The surface this binder covers, on a DUF2087 domain-containing protein from Nocardiopsis, is mostly helix, with loops alongside, and mixes small nonpolar side chains with polar and charged ones. The binder is a 68-residue miniprotein that meets it with its second and third helices. All structures here are computed, so read each effect on binding as a prediction, not a measurement.

Target sequence: MPEERGPRELTEHERGEVLRTYMPQGRITAVPVRRPDRLVLLDQVARAFEPGVRYTGAEVNAVLCRFSADLVVLRRSLVDEGFMEQDRTHYWRCGGTVDL

Starting binder: MKLSEEEYERELKKIAREVIKKEGLSEEEKKEVERFVDNVIKDAEDGPEFDREETVRAIRVLIKLLRQ

Co-folded model of the target and the binder:
């Protein structure tokens, strides 16, 4: 049980393996059981949203439809894991890897 | 504005065709817009609220993403 004492930085290779396994051709085909792998998928999805932009729910769904047919679960996961925030009317990106 | 399920499907597909023509989408881009529309229609319940301008904006967000 060595690997769960704290988060470790995934290498680009490890990230690539997760994406090839769970997001072949850019579409999610299975949801990882392990949270670190699931966060890799969520980070990849979050990169499709521009930082500093506010999205309506319909706009979020338009982005999410590229990744999964299950838009509700994906959107909730992004909020629950801290990649996006929402108010009553809009969503915006607040987490994830950013290339400035 | 609330529409019947059949009216909702018709209006969404009409908007998609108008945007596809206006923006000059590639075949790949067209497929993605059509898939978004199909997903929205599939998730609709009786009389979902319809907003033409919001729908156009959402399709444009998708197009911008595809063209990055």
């Amino acid at each position: 049980m060595p690997e769960e004492r704290g988060p470790r930085e995934l290498t680009e290779h490890e990230r690539g393996e997760v994406l090839r396994t769970y997001m072949p051709q850019g579409r999610i085909t299975a949801v990882p059981v392990r949270r670190p792998d699931r966060l890799v998928l969520l980070d990849q999805v979050a990169r499709a949203f521009e930082p500093g932009v506010r999205y309506t729910g319909a706009e979020v769904n338009a982005v999410l439809c590229r990744f999964s047919a299950d838009l509700v679960v994906l959107r909730r996961s992004l909020v629950d894991e801290g990649f996006m925030e929402q108010d009553r009317t809009h969503y915006w990106r607040c987490g994830g890897t950013v290339d400035l | 504005m609330k529409l019947s399920e059949e009216e909702y499907e018709r209006e969404l597909k009409k908007i998609a065709r108008e945007v596809i023509k206006k923006e000059g989408l590639s075949e790949e881009e067209k497929k993605e817009v059509e898939r978004f529309v199909d997903n929205v229609i599939k998730d609709a319940e009786d009389g979902p609220e319809f907003d033409r301008e919001e729908t156009v904006r959402a399709i444009r967000v998708l197009i911008k993403l595809l063209r990055q």

Trial 1. Which direction does the predicted affinity move with L65Q?

Result: Nowhere; it stays about level, and the change is not kept. On helix 3, binder Leu65 rests against target Ala48, Val63 and Arg66. Glutamine still reaches all three and hydrogen-bonds to Arg66 and the Ala48 backbone, perhaps offsetting its lower hydrophobicity.

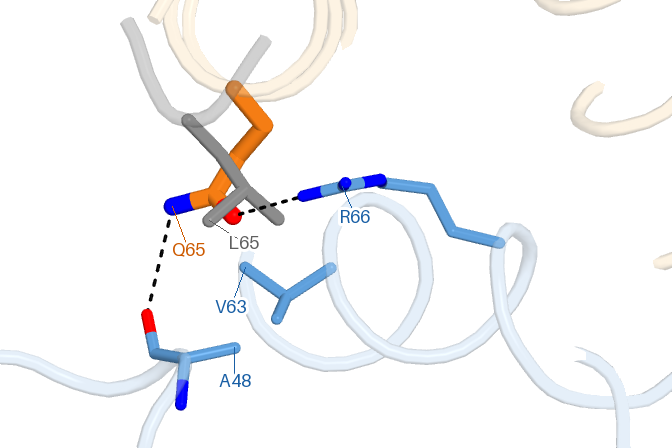
L65Q beside target Ala48, Val63 and Arg66, with the old side chain gray, the new one orange and the target residues blue. In every panel, a dashed line is a polar contact in that particular model; the text counts only contacts that most of the models share.

Trial 2. Does N39L do anything to binding at all?

Result: Yes, it greatly strengthens predicted binding, and this variant becomes the working design. On helix 2, binder Asn39 only grazes target Cys65 and Ala69, whereas leucine settles against both and against target Leu71. This nonpolar patch probably suits a hydrocarbon better than an amide.

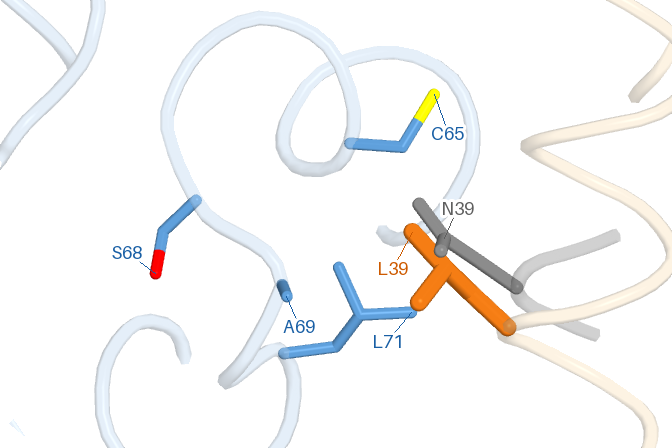
N39L with target Cys65, Ala69 and Leu71.

Trial 3. Is F36T/K42N/E54N/A58N enhancing, neutral or detrimental to affinity?

Result: Severely detrimental in the prediction, which finds no reliable binding pose. The changes replace binder Phe36, which lies against target Asn61, Ala62 and Cys65, along with two helix 3 contact residues and the peripheral Lys42. The blame cannot be divided among them.

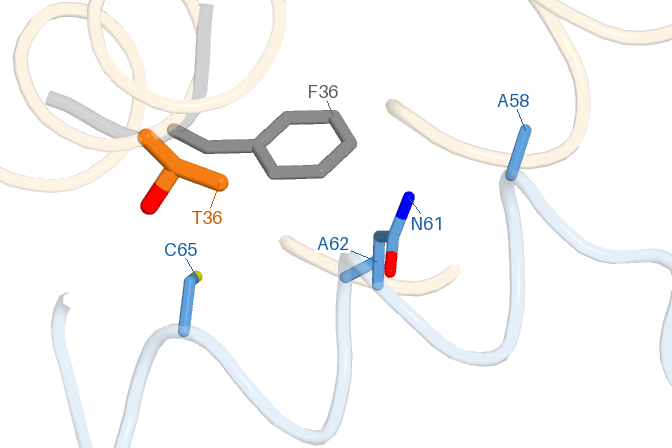
F36T, laid onto the earlier design's pose, with target Asn61, Ala62 and Cys65.

Trial 4. Does the L39W/D43N variant bind more tightly than the working design?

Result: Yes, more tightly as modelled, and both changes carry forward. Binder Trp39 keeps target Cys65 and Leu71, gives up Ala69 and adds Asn61 and Val72. Binder Asp43 brushed target Val72, while Asn43 makes no lasting contact. Helix 3 contacts also shift, so the larger ring cannot take sole credit.

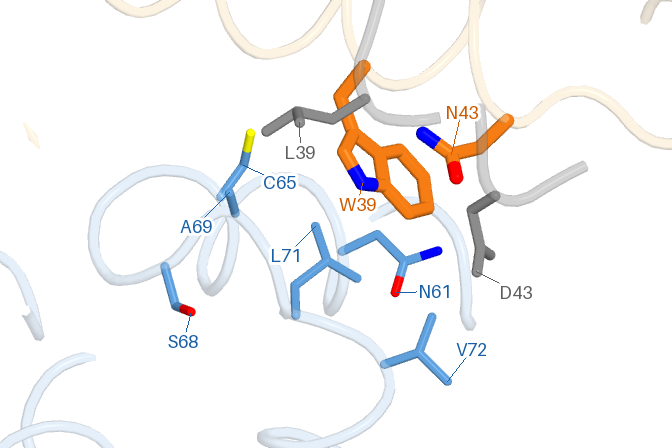
L39W/D43N with target Asn61, Cys65, Leu71 and Val72.

Trial 5. Which way does affinity move with I15V/E34Y/W39L/I41V?

Result: Upward, by prediction, and all four changes enter the working design. Binder Leu39 returns to target Cys65 and Ala69, and binder Asn43 now hydrogen-bonds to the backbone of target Ala69 and Leu71, although helix 3 loses some packing. Binder positions 15, 34 and 41 have no steady target contact before or after. The smaller leucine may let Asn43 approach, but no change is isolated.

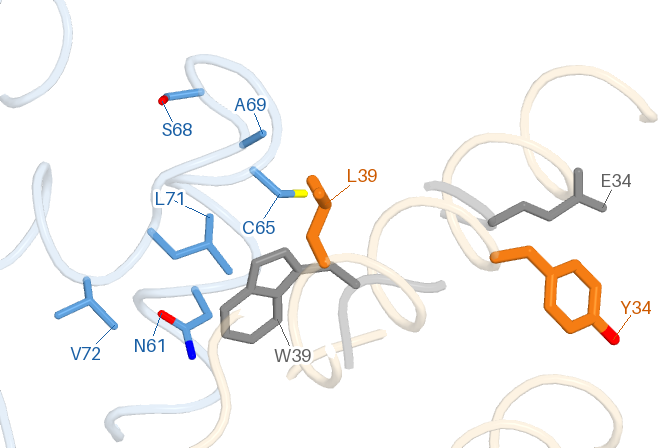
W39L and E34Y with target Cys65, Ala69 and Leu71.

Trial 6. Does L62Y/K64Y have any effect on binding?

Result: Yes, it sharply weakens computed binding. Binder Leu62 leans on target Arg66, and tyrosine adds Ala62 and Cys65, while binder position 64 loses a faint contact with target Glu50. Target Glu59 also loses its salt bridge to binder Arg57 and its packing with binder Ala58, suggesting that the added bulk displaces helix 3.

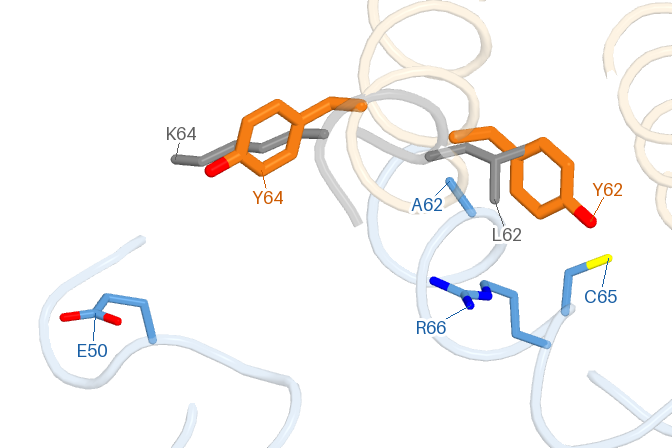
L62Y/K64Y with target Glu50, Ala62, Cys65 and Arg66.

Trial 7. How would you classify E32K/L62E: enhancing, neutral or detrimental?

Result: Strongly detrimental to predicted affinity. Reversing the charge of binder Glu32 removes its salt bridge to target Arg27. Binder Glu62 gives up leucine's packing against target Arg66 and forms no salt bridge in exchange, and binder Leu39 slips off target Cys65. Either change could be responsible.

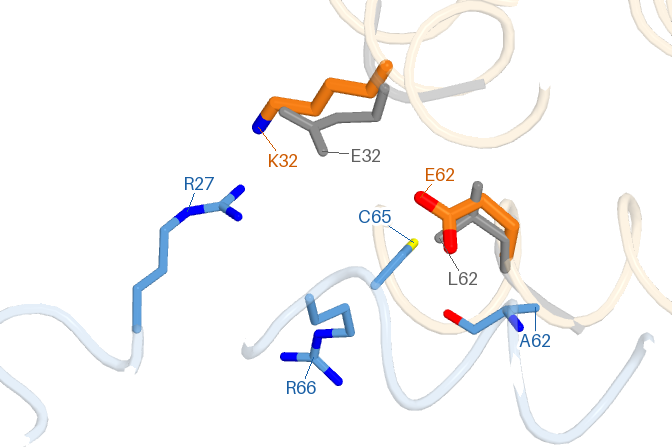
E32K/L62E with target Arg27, Ala62, Cys65 and Arg66.

Trial 8. Does R35G/F36R/L39A/V40I hold the target more tightly than the working design does?

Result: No, it is predicted to hold far less tightly, with no dependable pose. Binder Arg35, which hydrogen-bonds to the target Cys65 backbone, is lost together with the hydrophobic side chains of Phe36 and Leu39; binder Val40 only skimmed target Leu71. Stripping so much from helix 2 probably removes its grip.

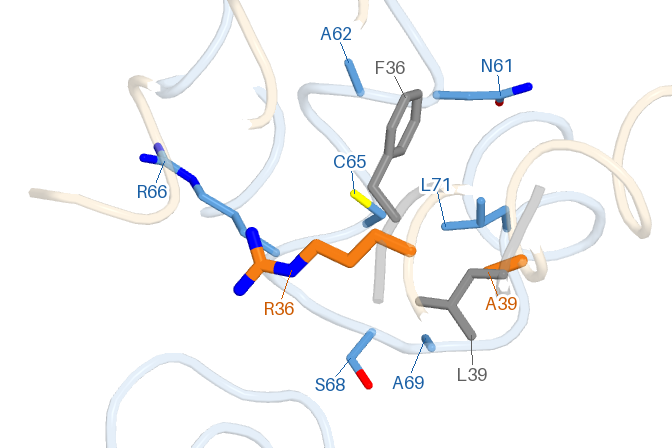
F36R and L39A with target Asn61, Ala62, Cys65 and Ala69.

Trial 9. In which direction does L39N/N43D take affinity?

Result: Steeply downward in the model. Binder Asn39 touches target Ala69 and Leu71 but leaves Cys65. Binder Asp43 stays against target Leu71 and Val72, yet loses the hydrogen bonds to their backbone and that of Ala69. Unlike asparagine, a charged aspartate side chain cannot donate hydrogen bonds, though its share of the loss is unknown.

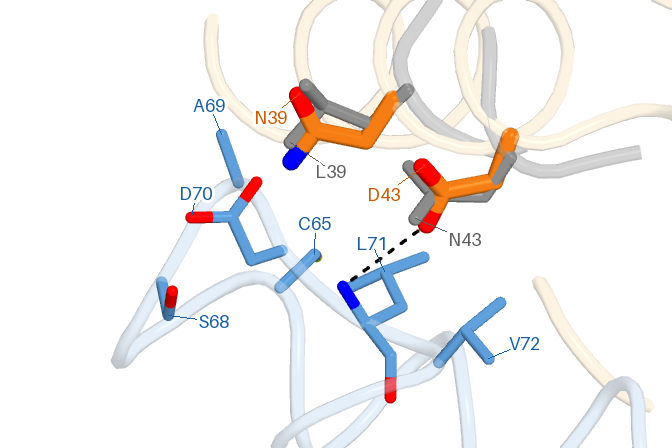
L39N/N43D with target Cys65, Ala69, Leu71 and Val72.

Trial 10. Does R35L do anything to binding?

Result: Not really; it is predicted to be neutral and is not kept. Binder Arg35 hydrogen-bonds to the target Cys65 backbone but sits near the positive target Arg27. Leucine removes both the bond and the likely repulsion, which may cancel out.

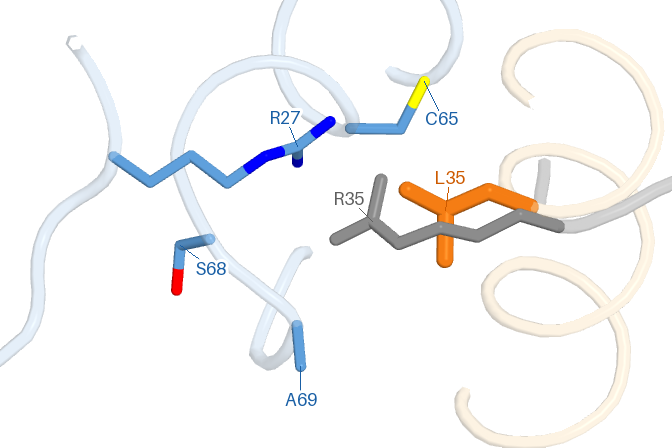
R35L with target Arg27 and Cys65.

Trial 11. Does the L39N variant bind more tightly than the working design?

Result: No, its computed binding is far weaker. Binder Asn39 keeps target Ala69 but loses Cys65, and binder Asn43 drops its hydrogen bond to target Val72. This mirrors trial 2 and shows that L39N alone could account for trial 9.

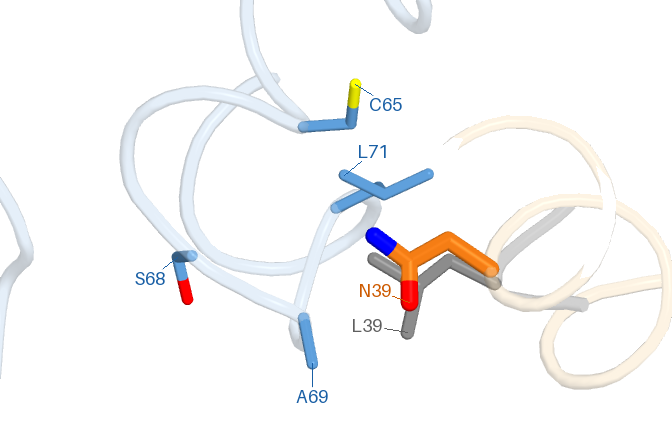
L39N with target Cys65, Ala69 and Leu71.

Trial 12. Where does affinity go with F36V?

Result: Far downward, according to the prediction. Binder Val36 still meets target Ala62 and Cys65 but no longer reaches Asn61, and binder Asn43 and Val61 also lose contacts. Being hydrophobic is apparently not enough here; the ring's breadth seems to help seat the interface.

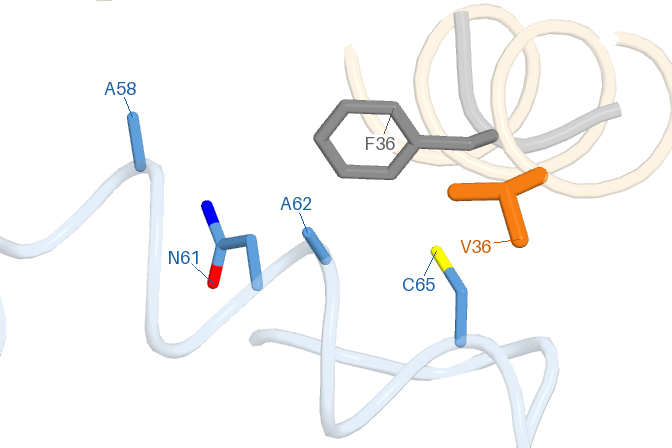
F36V with target Asn61, Ala62 and Cys65.

Trial 13. Is the effect of F36D/A58S enhancing, neutral or detrimental?

Result: Highly detrimental as modelled, leaving no trustworthy pose. Aspartate puts a charge where the binder's ring covered target Ala62 and Cys65, and serine adds a hydroxyl where binder Ala58 fits against target Ala58 and Glu59. Trial 12 makes the lost ring the likelier cause, without clearing the serine.

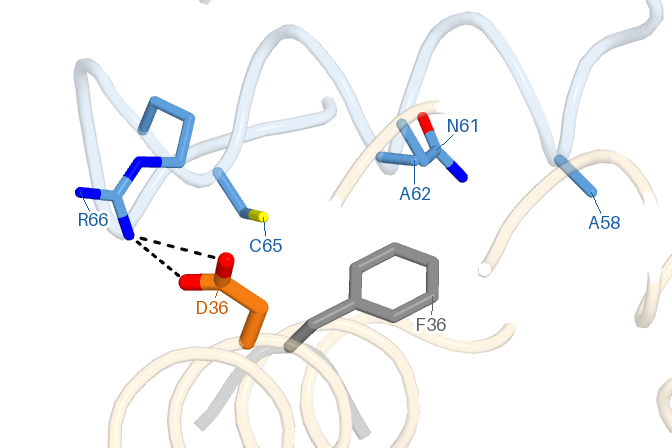
F36D with target Asn61, Ala62 and Cys65.

Trial 14. Does E32D/R35E/A58I/L62M bind more tightly than the working design?

Result: No, it is expected to bind much less tightly, and its placement is uncertain. The replaced binder residues contacted target Arg27, Cys65, Ala58, Glu59 and Arg66. Isoleucine might crowd the space that binder Ala58 fills, but without a pose the cause stays open.

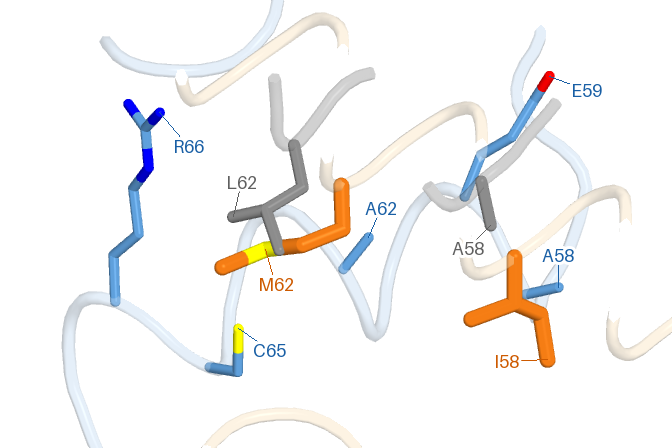
A58I and L62M with target Ala58, Glu59 and Arg66.

Trial 15. Does Y8F/K42A/D51N/R60K affect binding at all?

Result: Not really; predicted binding is about the same, and the working design stands. None of these binder positions steadily touches the target with either side chain, which probably explains their tolerance.

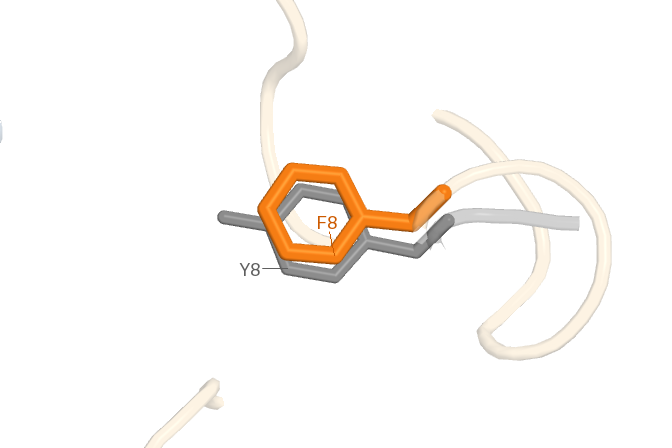
Y8F, with no target residue close enough to be drawn.

Trial 16. Which direction does affinity move with R35Q/E54G?

Result: Downward, as computed. Binder Gln35 loses the hydrogen bond to target Cys65, and binder Gly54 loses glutamate's packing and hydrogen bonds with target Thr56 and the Ala58 backbone. Since binder position 35 tolerates leucine, E54G is the likelier cause, though it is not tested alone.

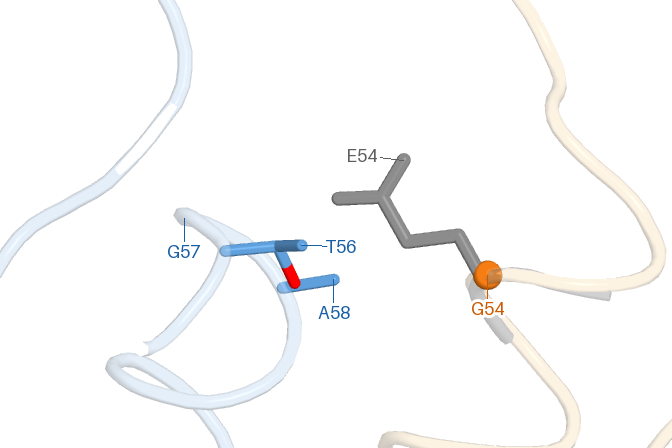
E54G with target Thr56, Gly57 and Ala58.

The best design overall comes from trial 5. It differs from the start by I15V/E34Y/N39L/I41V/D43N and is predicted to bind far better, with a confidently modelled interface.

Final binder: MKLSEEEYERELKKVAREVIKKEGLSEEEKKEVYRFVDLVVKNAEDGPEFDREETVRAIRVLIKLLRQ

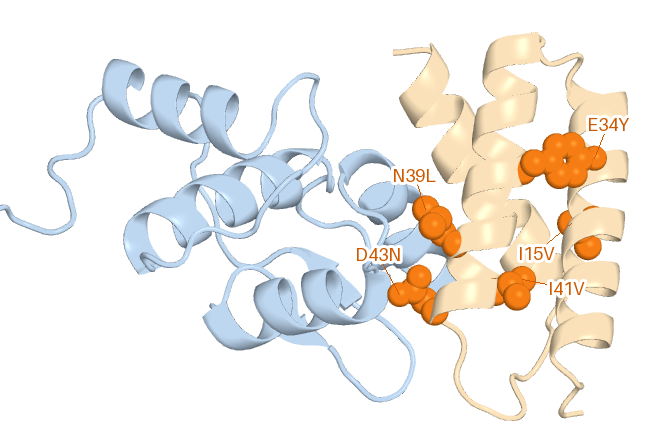
The final complex, with the target pale blue, the binder pale orange and the side chains that differ from the start as orange spheres.

The predictions most clearly favor two hydrophobic side chains on binder helix 2: phenylalanine at 36, over target Asn61, Ala62 and Cys65, and leucine at 39, against target Cys65 and Ala69. Tryptophan also appears acceptable at 39. With evidence only from combined changes, they favor binder Asn43 for hydrogen bonds to the backbone of target Ala69, Leu71 and Val72, and binder Glu32 opposite target Arg27.

On binder helix 3, the favored model places Glu54 at target Thr56, Arg57 and the small Ala58 at target Glu59, and Leu62 at target Arg66, though none is tested singly. The binder tolerates leucine at 35, glutamine at 65 and several changes away from the interface. The predictions argue against shrinking binder Phe36 or putting asparagine at 39 and, less certainly, against a positive charge at 32, glycine at 54, and tyrosine or glutamate at 62.